Researcher: The target is an Hcp family type VI secretion system effector from Agromyces.
Target sequence: MNDMFIKIGAIKGESKDQQHPDEIEVLSWAWGESQAAGPGGSGPGGGPGSGGGAGKVSMQDFTFTHVLDVASPELMKACAAGTHLSEATFSARRSAPGQPDFLTVRLTDVTVSAVSTGGSHDDAAGFLETVALRFAKIRVEYRRQQSSGGLAAPSTFGWDLHANKGI
Starting binder sequence: GKVKEYKARNLQFSERRIKALAKFFEVKKDKDGIVYLITEVGDELMIIKLKVIGKKKNEDIYRAETLILIPLN

The predicted pose of the binder on its target:
């Protein structure tokens, strides 16, 4: 089981976690990318063909769900006003004392592109809210858990959408 | 300060979600069926005006038409 959190600018959630105080507790998240074939589709590691060539990277918004909490009015305000938020950081770790985050996703130059009103559940945890974040830059760090119990060196990915290049 | 008004096209709400939001918003409904979500955010009073746009699974679906921020000072 994993604990997941997102910090979005100065917007306060309800987390009481010692490593992630006042962050938003995340129930699920999704992010994806696709690569469109471009003029240089035969570049490094790529070849001509359907869907697989090197070219521009198409980035989807970062989407997460949380139980409605104190952050919800701030997220709605940010969405309606188009508020610029300098950074958002998603973190995931194992649910155990003292565990480090094995996954972080850092988004730069963020706006709240949607706050969903659909899909509610009748569970004791409350009602779910889905939030989409648009961003200019993303950095992902992942550390595989070793059989010895520690974390491996990070595997990283970074992209600047405006400059259309890795970072 | 200044009153700010936004078209809030990115916000949709089910009736069930509006009931859950009553923890964080005062919910008022006028005679025409317009729903208002009212709360304080920072130093501002925020009012979200909702209008029914359809039905899904036998509950009304609302869309926020307007979000208004009124300075409290």
């Amino acid at each position: 089981m994993n604990d997941m959190f997102i910090k979005i600018g100065a917007i306060k959630g309800e987390s009481k976690d010692q490593q992630h105080p006042d962050e938003i507790e995340v129930l699920s998240w999704a992010w994806g990318e696709s690569q469109a074939a471009g003029p240089g589709g035969s570049g490094p590691g790529g070849g001509p063909g359907s869907g697989g060539g090197a070219g521009k990277v198409s980035m989807q918004d970062f989407t997460f769900t949380h139980v409605l909490d104190v952050a919800s009015p701030e997220l709605m305000k940010a969405c309606a006003a188009g508020t610029h938020l300098s950074e958002a950081t998603f973190s995931a770790r194992r649910s155990a004392p003292g565990q480090p985050d094995f996954l972080t996703v850092r988004l730069t130059d963020v706006t709240v592109s949607a706050v969903s009103t659909g899909g509610s559940h009748d569970d004791a945890a409350g009602f779910l809210e889905t939030v989409a974040l648009r961003f200019a830059k993303i950095r992902v760090e992942y550390r595989r858990q070793q059989s010895s119990g520690g974390l491996a060196a990070p595997s990283t990915f970074g992209w600047d959408l405006h400059a259309n290049k890795g970072i | 300060g200044k009153v700010k008004e936004y078209k809030a096209r990115n916000l949709q709400f089910s009736e069930r979600r509006i009931k859950a939001l009553a923890k964080f918003f005062e919910v008022k409904k006028d005679k025409d069926g317009i729903v208002y979500l009212i709360t304080e955010v920072g130093d501002e009073l925020m009012i979200i005006k909702l209008k029914v746009i359809g039905k899904k699974k036998n509950e009304d679906i609302y869309r926020a038409e307007t979000l208004i921020l009124i300075p409290l000072n």
Structures and outcomes here are computed, not measured: each change in binding reflects how a structure prediction model rates that variant's interface. The first mutant carries Ala8→Lys/Gln12→Glu/Met46→Gln. How does it compare with the parent?

Modeller: The swaps are predicted to be highly damaging together, so the parent stays. In it, the binder's Met46, on strand 5, packs on target Pro73 and Lys77, while Ala8 and Gln12 only brush target Ala80 and Thr117. The model finds no placement it trusts for the mutant, so the new contacts can't be read. Losing a greasy side chain at 46 may contribute, but the three swaps can't be separated.

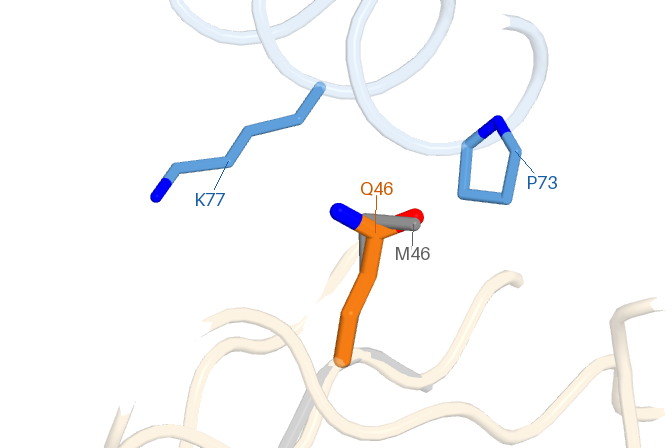
Met46→Gln laid onto the parent's pose, with the old side chain gray, the new one orange and target Pro73 and Lys77 blue. In every panel, a dashed line is a polar contact in that particular model; the text goes by what most predictions agree on, which may be fewer bonds.

Researcher: Next is Leu11→Met/Phe24→Tyr/Gly42→Lys. What happens?

Modeller: The predicted effect is positive, and this mutant becomes the parent. On strand 2, Leu11 hardly meets target Met76 and Val115; Met11 packs on both, plus Cys79 and Ala80. On helix 1, Tyr24 keeps Phe24's packing on target Leu68, Asp69 and Val70. In a loop, Gly42 has no steady contact, whereas Lys42 forms a salt bridge with target Glu74. Opposite charges plausibly help there, though the swaps share the credit.

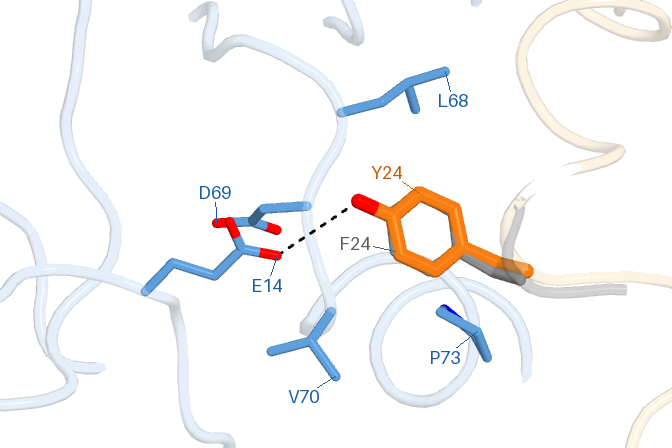
Phe24→Tyr beside target Glu14, Leu68, Asp69, Val70 and Pro73.

Researcher: On that parent, what does Ala8→Pro/Leu67→Ala do?

Modeller: It is expected to help, and it is carried forward. Pro8, in a loop, now packs on target Ala80. Ala67, on strand 6, only grazes that same residue, where Leu67 packed on it. Nearby, the binder's Phe13 gains target Val115 and Ser116, and Tyr24 gains Pro73, while Met46 loses Pro73. Perhaps the smaller side chain at 67 leaves its neighbours more room, but the pair isn't tested apart.

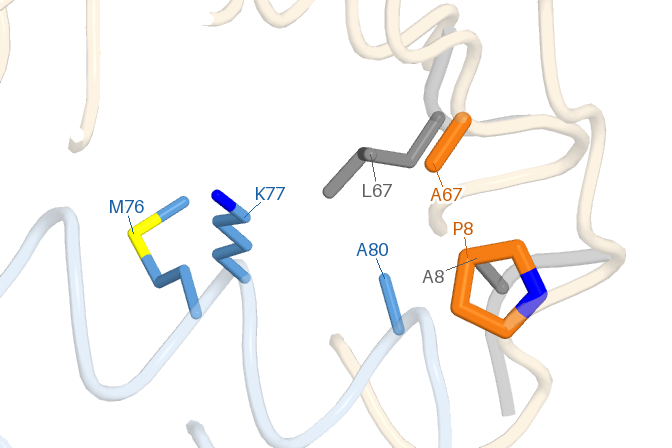
Ala8→Pro and Leu67→Ala near target Met76, Lys77 and Ala80.

Researcher: And Met11→Val/Arg16→Trp/Arg17→Thr?

Modeller: Predicted to be severely damaging; the parent is kept. Arg17, on helix 1, has salt bridges with target Asp123 and Glu129, and its side chain hydrogen-bonds to the backbone of Ser116, Gly126 and Leu128. Its neighbour Arg16 reaches the backbone of Asp123, and Met11 packs on Met76, Cys79, Ala80 and Val115. No reliable pose emerges for the mutant. Uncharged Thr17 can't form those salt bridges, a likely part of the loss.

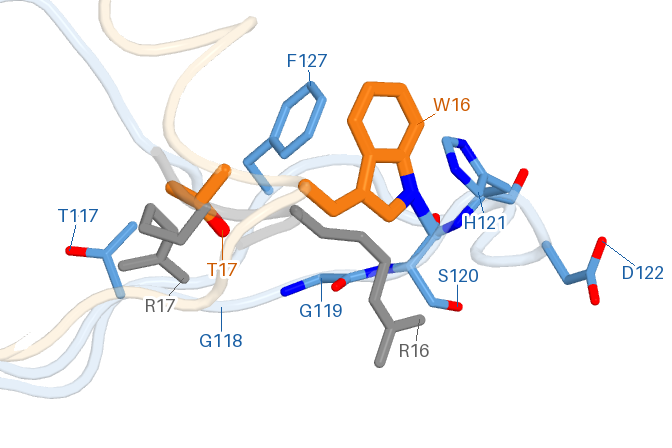
Arg16→Trp and Arg17→Thr near target Thr117 to Asp122 and Phe127.

Researcher: Now Ser14→Thr/Thr39→Gly/Pro71→Asp. Better or worse than the parent?

Modeller: Better, by prediction, so it becomes the parent. On strand 2, Thr14 keeps Ser14's backbone hydrogen bond to target Thr117 and also packs on that residue, probably through its extra methyl group. Thr39 barely meets Pro73 and Gly39 loses even that; position 71 has no steady contact either way. Elsewhere, Tyr24's side chain now hydrogen-bonds to the backbone of target Asp69 and Val70, and Lys42's backbone to Lys77. Which swap matters most is unresolved.

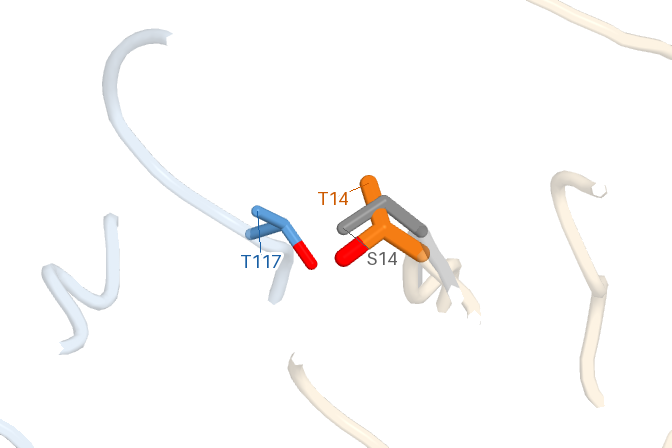
Ser14→Thr beside target Thr117.

Researcher: How does Met11→Leu/Tyr24→Phe fare?

Modeller: It is expected to hurt, so the parent stands. Phe24 still packs on target Leu68, Asp69, Val70 and Pro73, but without a hydroxyl it can't keep Tyr24's hydrogen bonds to the backbone of Asp69 and Val70. Leu11 holds Met76 and gains Val115, yet gives up Cys79 and Ala80. Phe13 also loses Val115 and Ser116, so the harm can't be pinned on position 24 alone.

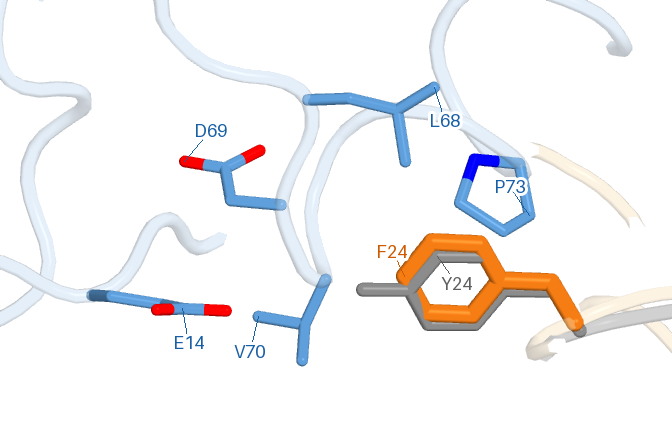
Tyr24→Phe beside target Glu14, Leu68, Asp69, Val70 and Pro73.

Researcher: What about Leu21→Phe/Leu69→Asn?

Modeller: The predicted effect is strongly negative, and the parent remains. Leu21, on helix 1, packs on target Leu68 and Met76; Leu69, on strand 6, packs on Lys77. The mutant has no dependable pose to compare. Phe21 is bulkier and Asn69 more polar than the leucines they replace, and either change could be at fault.

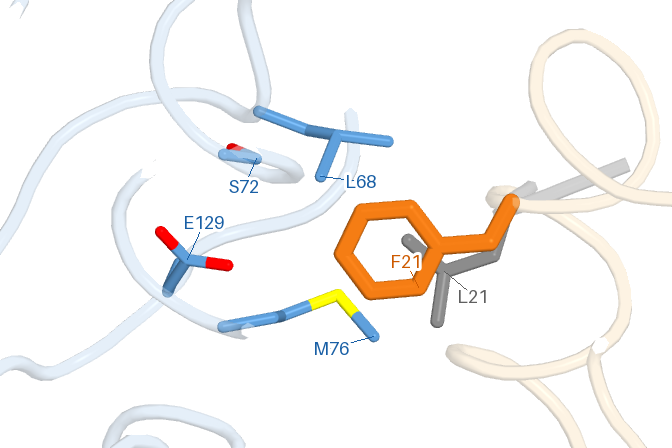
Leu21→Phe near target Leu68, Ser72, Met76 and Glu129.

Researcher: Then Phe25→Gln/Leu37→Phe?

Modeller: This one is predicted to be very damaging, and it is dropped. Phe25, in the loop after helix 1, packs on target Pro73 and Met76; Gln25 scarcely meets them. Phe37, on strand 4, does gain packing on Met76, which Leu37 only brushes. Meanwhile Phe13 loses Val115 and Ser116, and Thr14 its backbone bond to Thr117. A polar side chain probably suits the greasy Pro73–Met76 patch poorly.

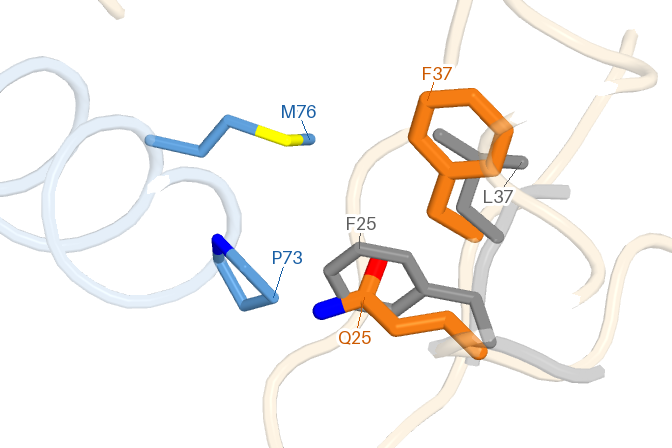
Phe25→Gln and Leu37→Phe near target Pro73 and Met76.

Researcher: Arg16→Trp comes back in a new combination, Arg16→Trp/Arg17→Ile/Glu44→Gln. What is the result?

Modeller: It is expected to hurt, and the parent holds. Trp16 packs on target Gly119, Ser120, His121 and Phe127, far more than Arg16 touches. But Ile17 loses Arg17's salt bridge with Glu129 and its hydrogen bonds to the backbone of Phe127 and Leu128, packing on Thr117 and Phe127 instead. On strand 5, Gln44 swaps Glu44's salt bridge with Lys77 for a hydrogen bond. The lost charge pairs may outweigh the added packing.

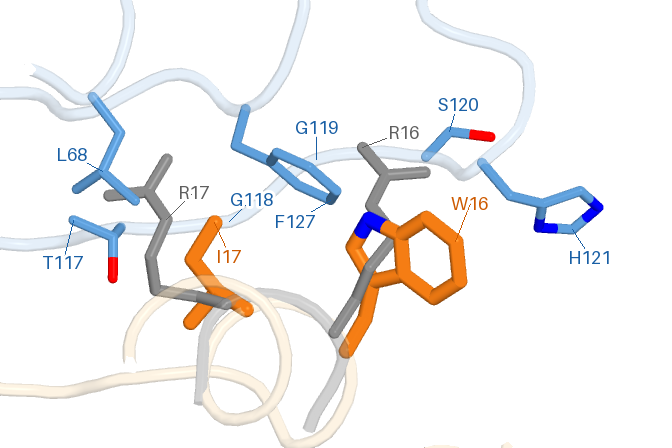
Arg16→Trp and Arg17→Ile near target Leu68, Thr117 to His121 and Phe127.

Researcher: Does Tyr24→Arg/Ile48→Val/Lys57→Leu change the picture?

Modeller: Its predicted effect is negative, so nothing carries over. Arg24 gains a salt bridge with target Glu14 and keeps a hydrogen bond to the backbone of Asp69, but loses the one to Val70 and the packing on Leu68. Val48, on strand 5, loses a faint touch on Met76, and position 57 has no steady contact before or after. The new charge pair seemingly doesn't make up for the lost aromatic ring.

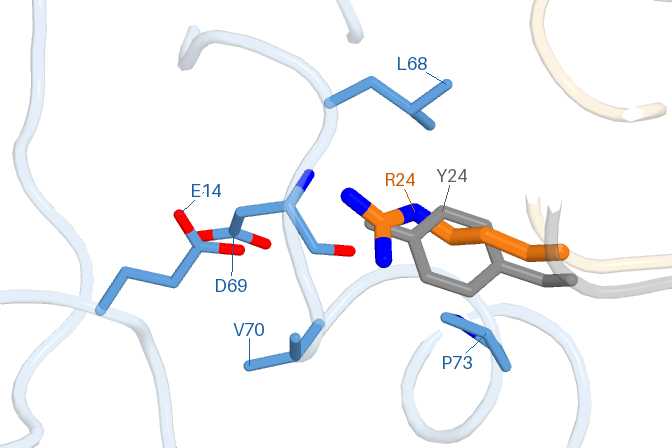
Tyr24→Arg beside target Glu14, Leu68, Asp69, Val70 and Pro73.

Researcher: What does Ala20→Leu/Leu69→Gln do?

Modeller: Great harm, by prediction, and the parent stays. Leu20, on helix 1, keeps target Phe127 and adds Gly126. Gln69 merely grazes Lys77 and Ala81, where Leu69 packs on Lys77. Leu21 also loses Leu68, and Lys42 its backbone bond to Lys77. A larger side chain at 20 may disturb how the helix sits, but Gln69 could equally be to blame.

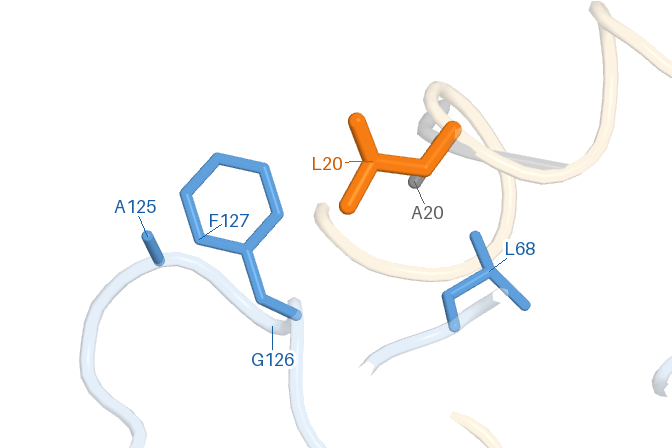
Ala20→Leu near target Leu68, Ala125, Gly126 and Phe127.

Researcher: And Lys42→Arg/Met46→Phe?

Modeller: Also predicted to be highly damaging, leaving the parent in place. Locally it looks generous: Arg42 has a salt bridge with target Glu74 and a hydrogen bond to the backbone of Ala10, and Phe46 packs on Met76, Lys77 and Ala80, where Met46 has only Lys77. The cost appears elsewhere. Position 42 loses its backbone bond to Lys77, and Gln12 its backbone pairing with Val115 and Thr117. Phe46's bulk may be what shifts strand 2.

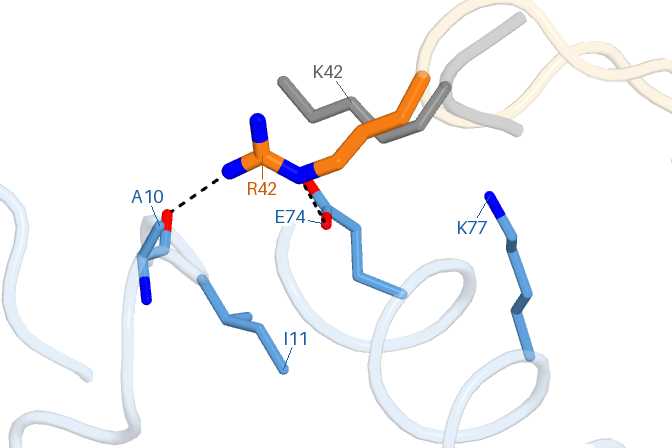
Lys42→Arg near target Ala10, Ile11, Glu74 and Lys77.

Researcher: How is Asn10→Ser/Ala20→Gln tolerated?

Modeller: Not well: it is expected to hurt, and the parent is retained. Ser10, in the loop before strand 2, keeps its backbone pairing with target Val115 and its packing on Ala114, but not Asn10's side-chain hydrogen bond to the backbone of Ser113, perhaps because serine is shorter. Gln20 stays on Phe127 and gains a hydrogen bond to the backbone of Gly126. Tyr24 loses its bond to Val70.

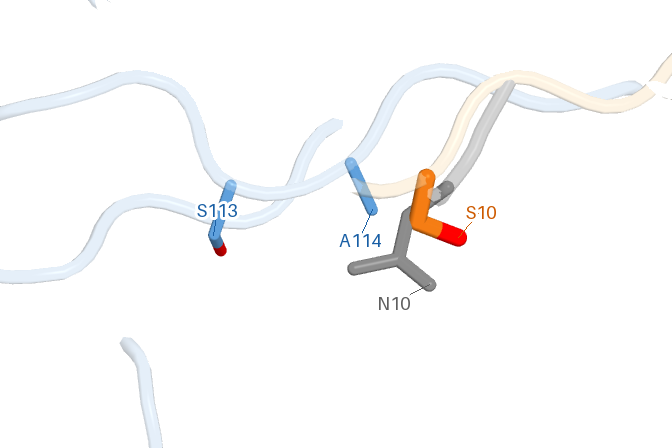
Asn10→Ser beside target Ser113 and Ala114.

Researcher: Next, Arg16→Lys/Arg17→Gln/Ala67→Leu.

Modeller: The predicted effect is sharply negative; the parent survives. Gln17 packs on target Thr117 but, being uncharged, has no salt bridge with Glu129, and the hydrogen bonds to Phe127 and Leu128 go too. Lys16 barely meets Asp123. Leu67 regains its packing on Ala80, yet Tyr24 loses both hydrogen bonds and Thr14 its backbone bond. The three swaps remain entangled.

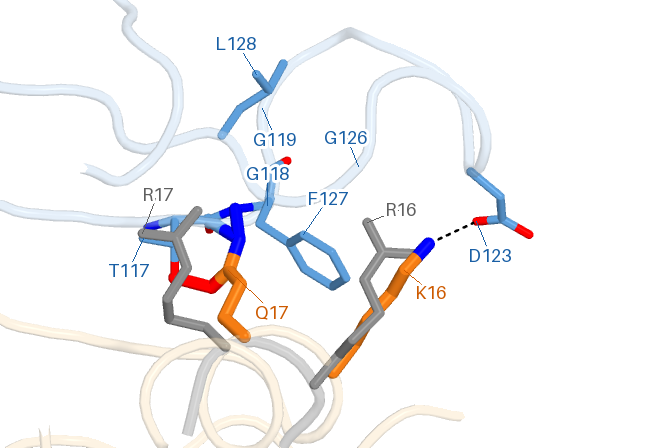
Arg16→Lys and Arg17→Gln near target Thr117 to Gly119, Asp123 and Gly126 to Leu128.

Researcher: Is Tyr6→His/Arg16→Tyr/Lys42→Arg any different?

Modeller: It is expected to hurt, so the parent is unchanged. His6, on strand 1, still packs on target Ala80 and Ala81. Tyr16 packs on Ser120, His121 and Phe127, and Arg42 again trades its backbone bond to Lys77 for a salt bridge with Glu74. Phe13 loses Ser116 and Tyr24 its bond to Val70. These contacts don't clearly explain the decline.

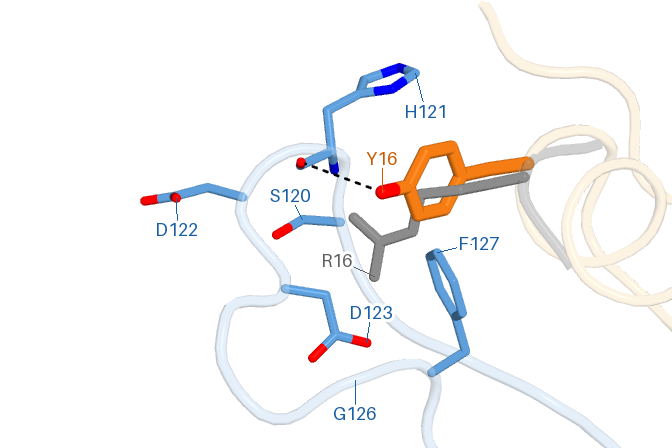
Arg16→Tyr near target Ser120 to Asp123, Gly126 and Phe127.

Researcher: What of Met11→Pro/Tyr24→His/Ala64→Val?

Modeller: Predicted to be severely damaging, and not kept. The parent's Met11 packs on target Met76, Cys79 and Ala80, and Tyr24 both packs and hydrogen-bonds around Asp69 and Val70; Ala64, on strand 6, has no steady contact. The mutant's pose is too uncertain to read. Proline can't donate a backbone hydrogen bond, so it may unsettle strand 2.

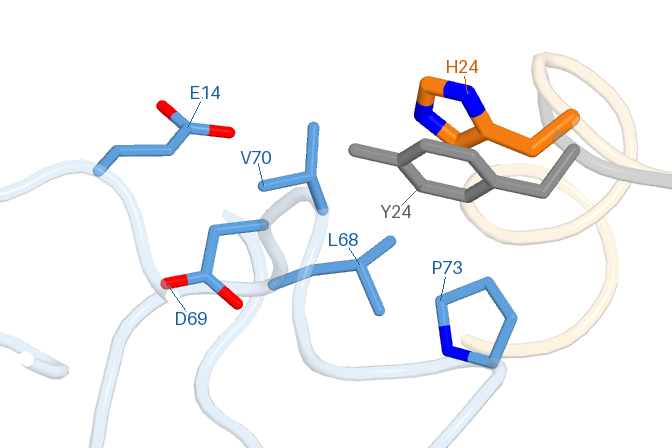
Tyr24→His laid onto the parent's pose, beside target Glu14, Leu68, Asp69, Val70 and Pro73.

Researcher: And Tyr6→Phe/Leu37→His/Leu69→Phe?

Modeller: Strongly negative, by prediction. Phe6 keeps target Ala81 but loses Ala80, and His37 loses a faint touch on Met76. Phe69 packs on Lys77 and adds Ala81, so contact at 69 actually grows. Gln12, however, loses its backbone pairing with Val115 and Thr117. Phe69's extra size may be poorly accommodated, though the swaps aren't separated.

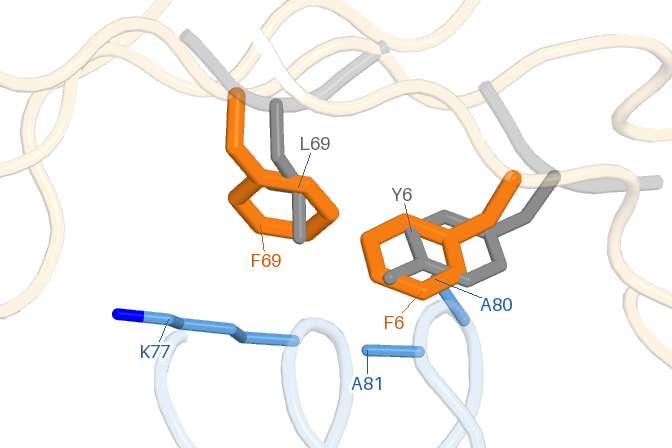
Tyr6→Phe and Leu69→Phe near target Lys77, Ala80 and Ala81.

Researcher: So which design finishes on top?

Modeller: The parent set by Ser14→Thr/Thr39→Gly/Pro71→Asp, which also carries the swaps at 8, 11, 24, 42 and 67. It is predicted to be far better than the start.
Final binder sequence: GKVKEYKPRNMQFTERRIKALAKYFEVKKDKDGIVYLIGEVKDELMIIKLKVIGKKKNEDIYRAETAILIDLN

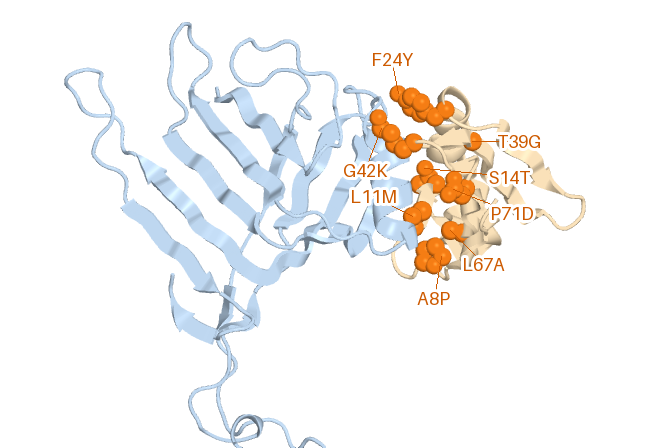
The whole final complex, target pale blue and binder pale orange, with side chains that differ from the start as orange spheres.

Researcher: What does this target want from a binder?

Modeller: The predictions favor a greasy core with polar anchors around it. Leu21, Phe25, Met11 and Met46 cover target Leu68, Pro73, Met76 and Lys77, and every replacement tried at them from the final parent loses. Position 24 favors tyrosine, an aromatic ring that can also hydrogen-bond; Phe, Arg and His all fall short. Position 17 favors arginine, facing Glu129, and Glu44 and Lys42 suit Lys77 and Glu74. Strand 2 should keep its backbone pairing with Val115 and Thr117, with Asn10 and Thr14 alongside.

What to avoid is bulk at 20 and 67, polar or larger side chains at 69, and uncharged ones at 17. Extra contact isn't enough by itself: Trp16, Phe46 and Phe69 all gain some in mutants that lose. Since every mutant combines swaps, these are leanings for each position, not proofs.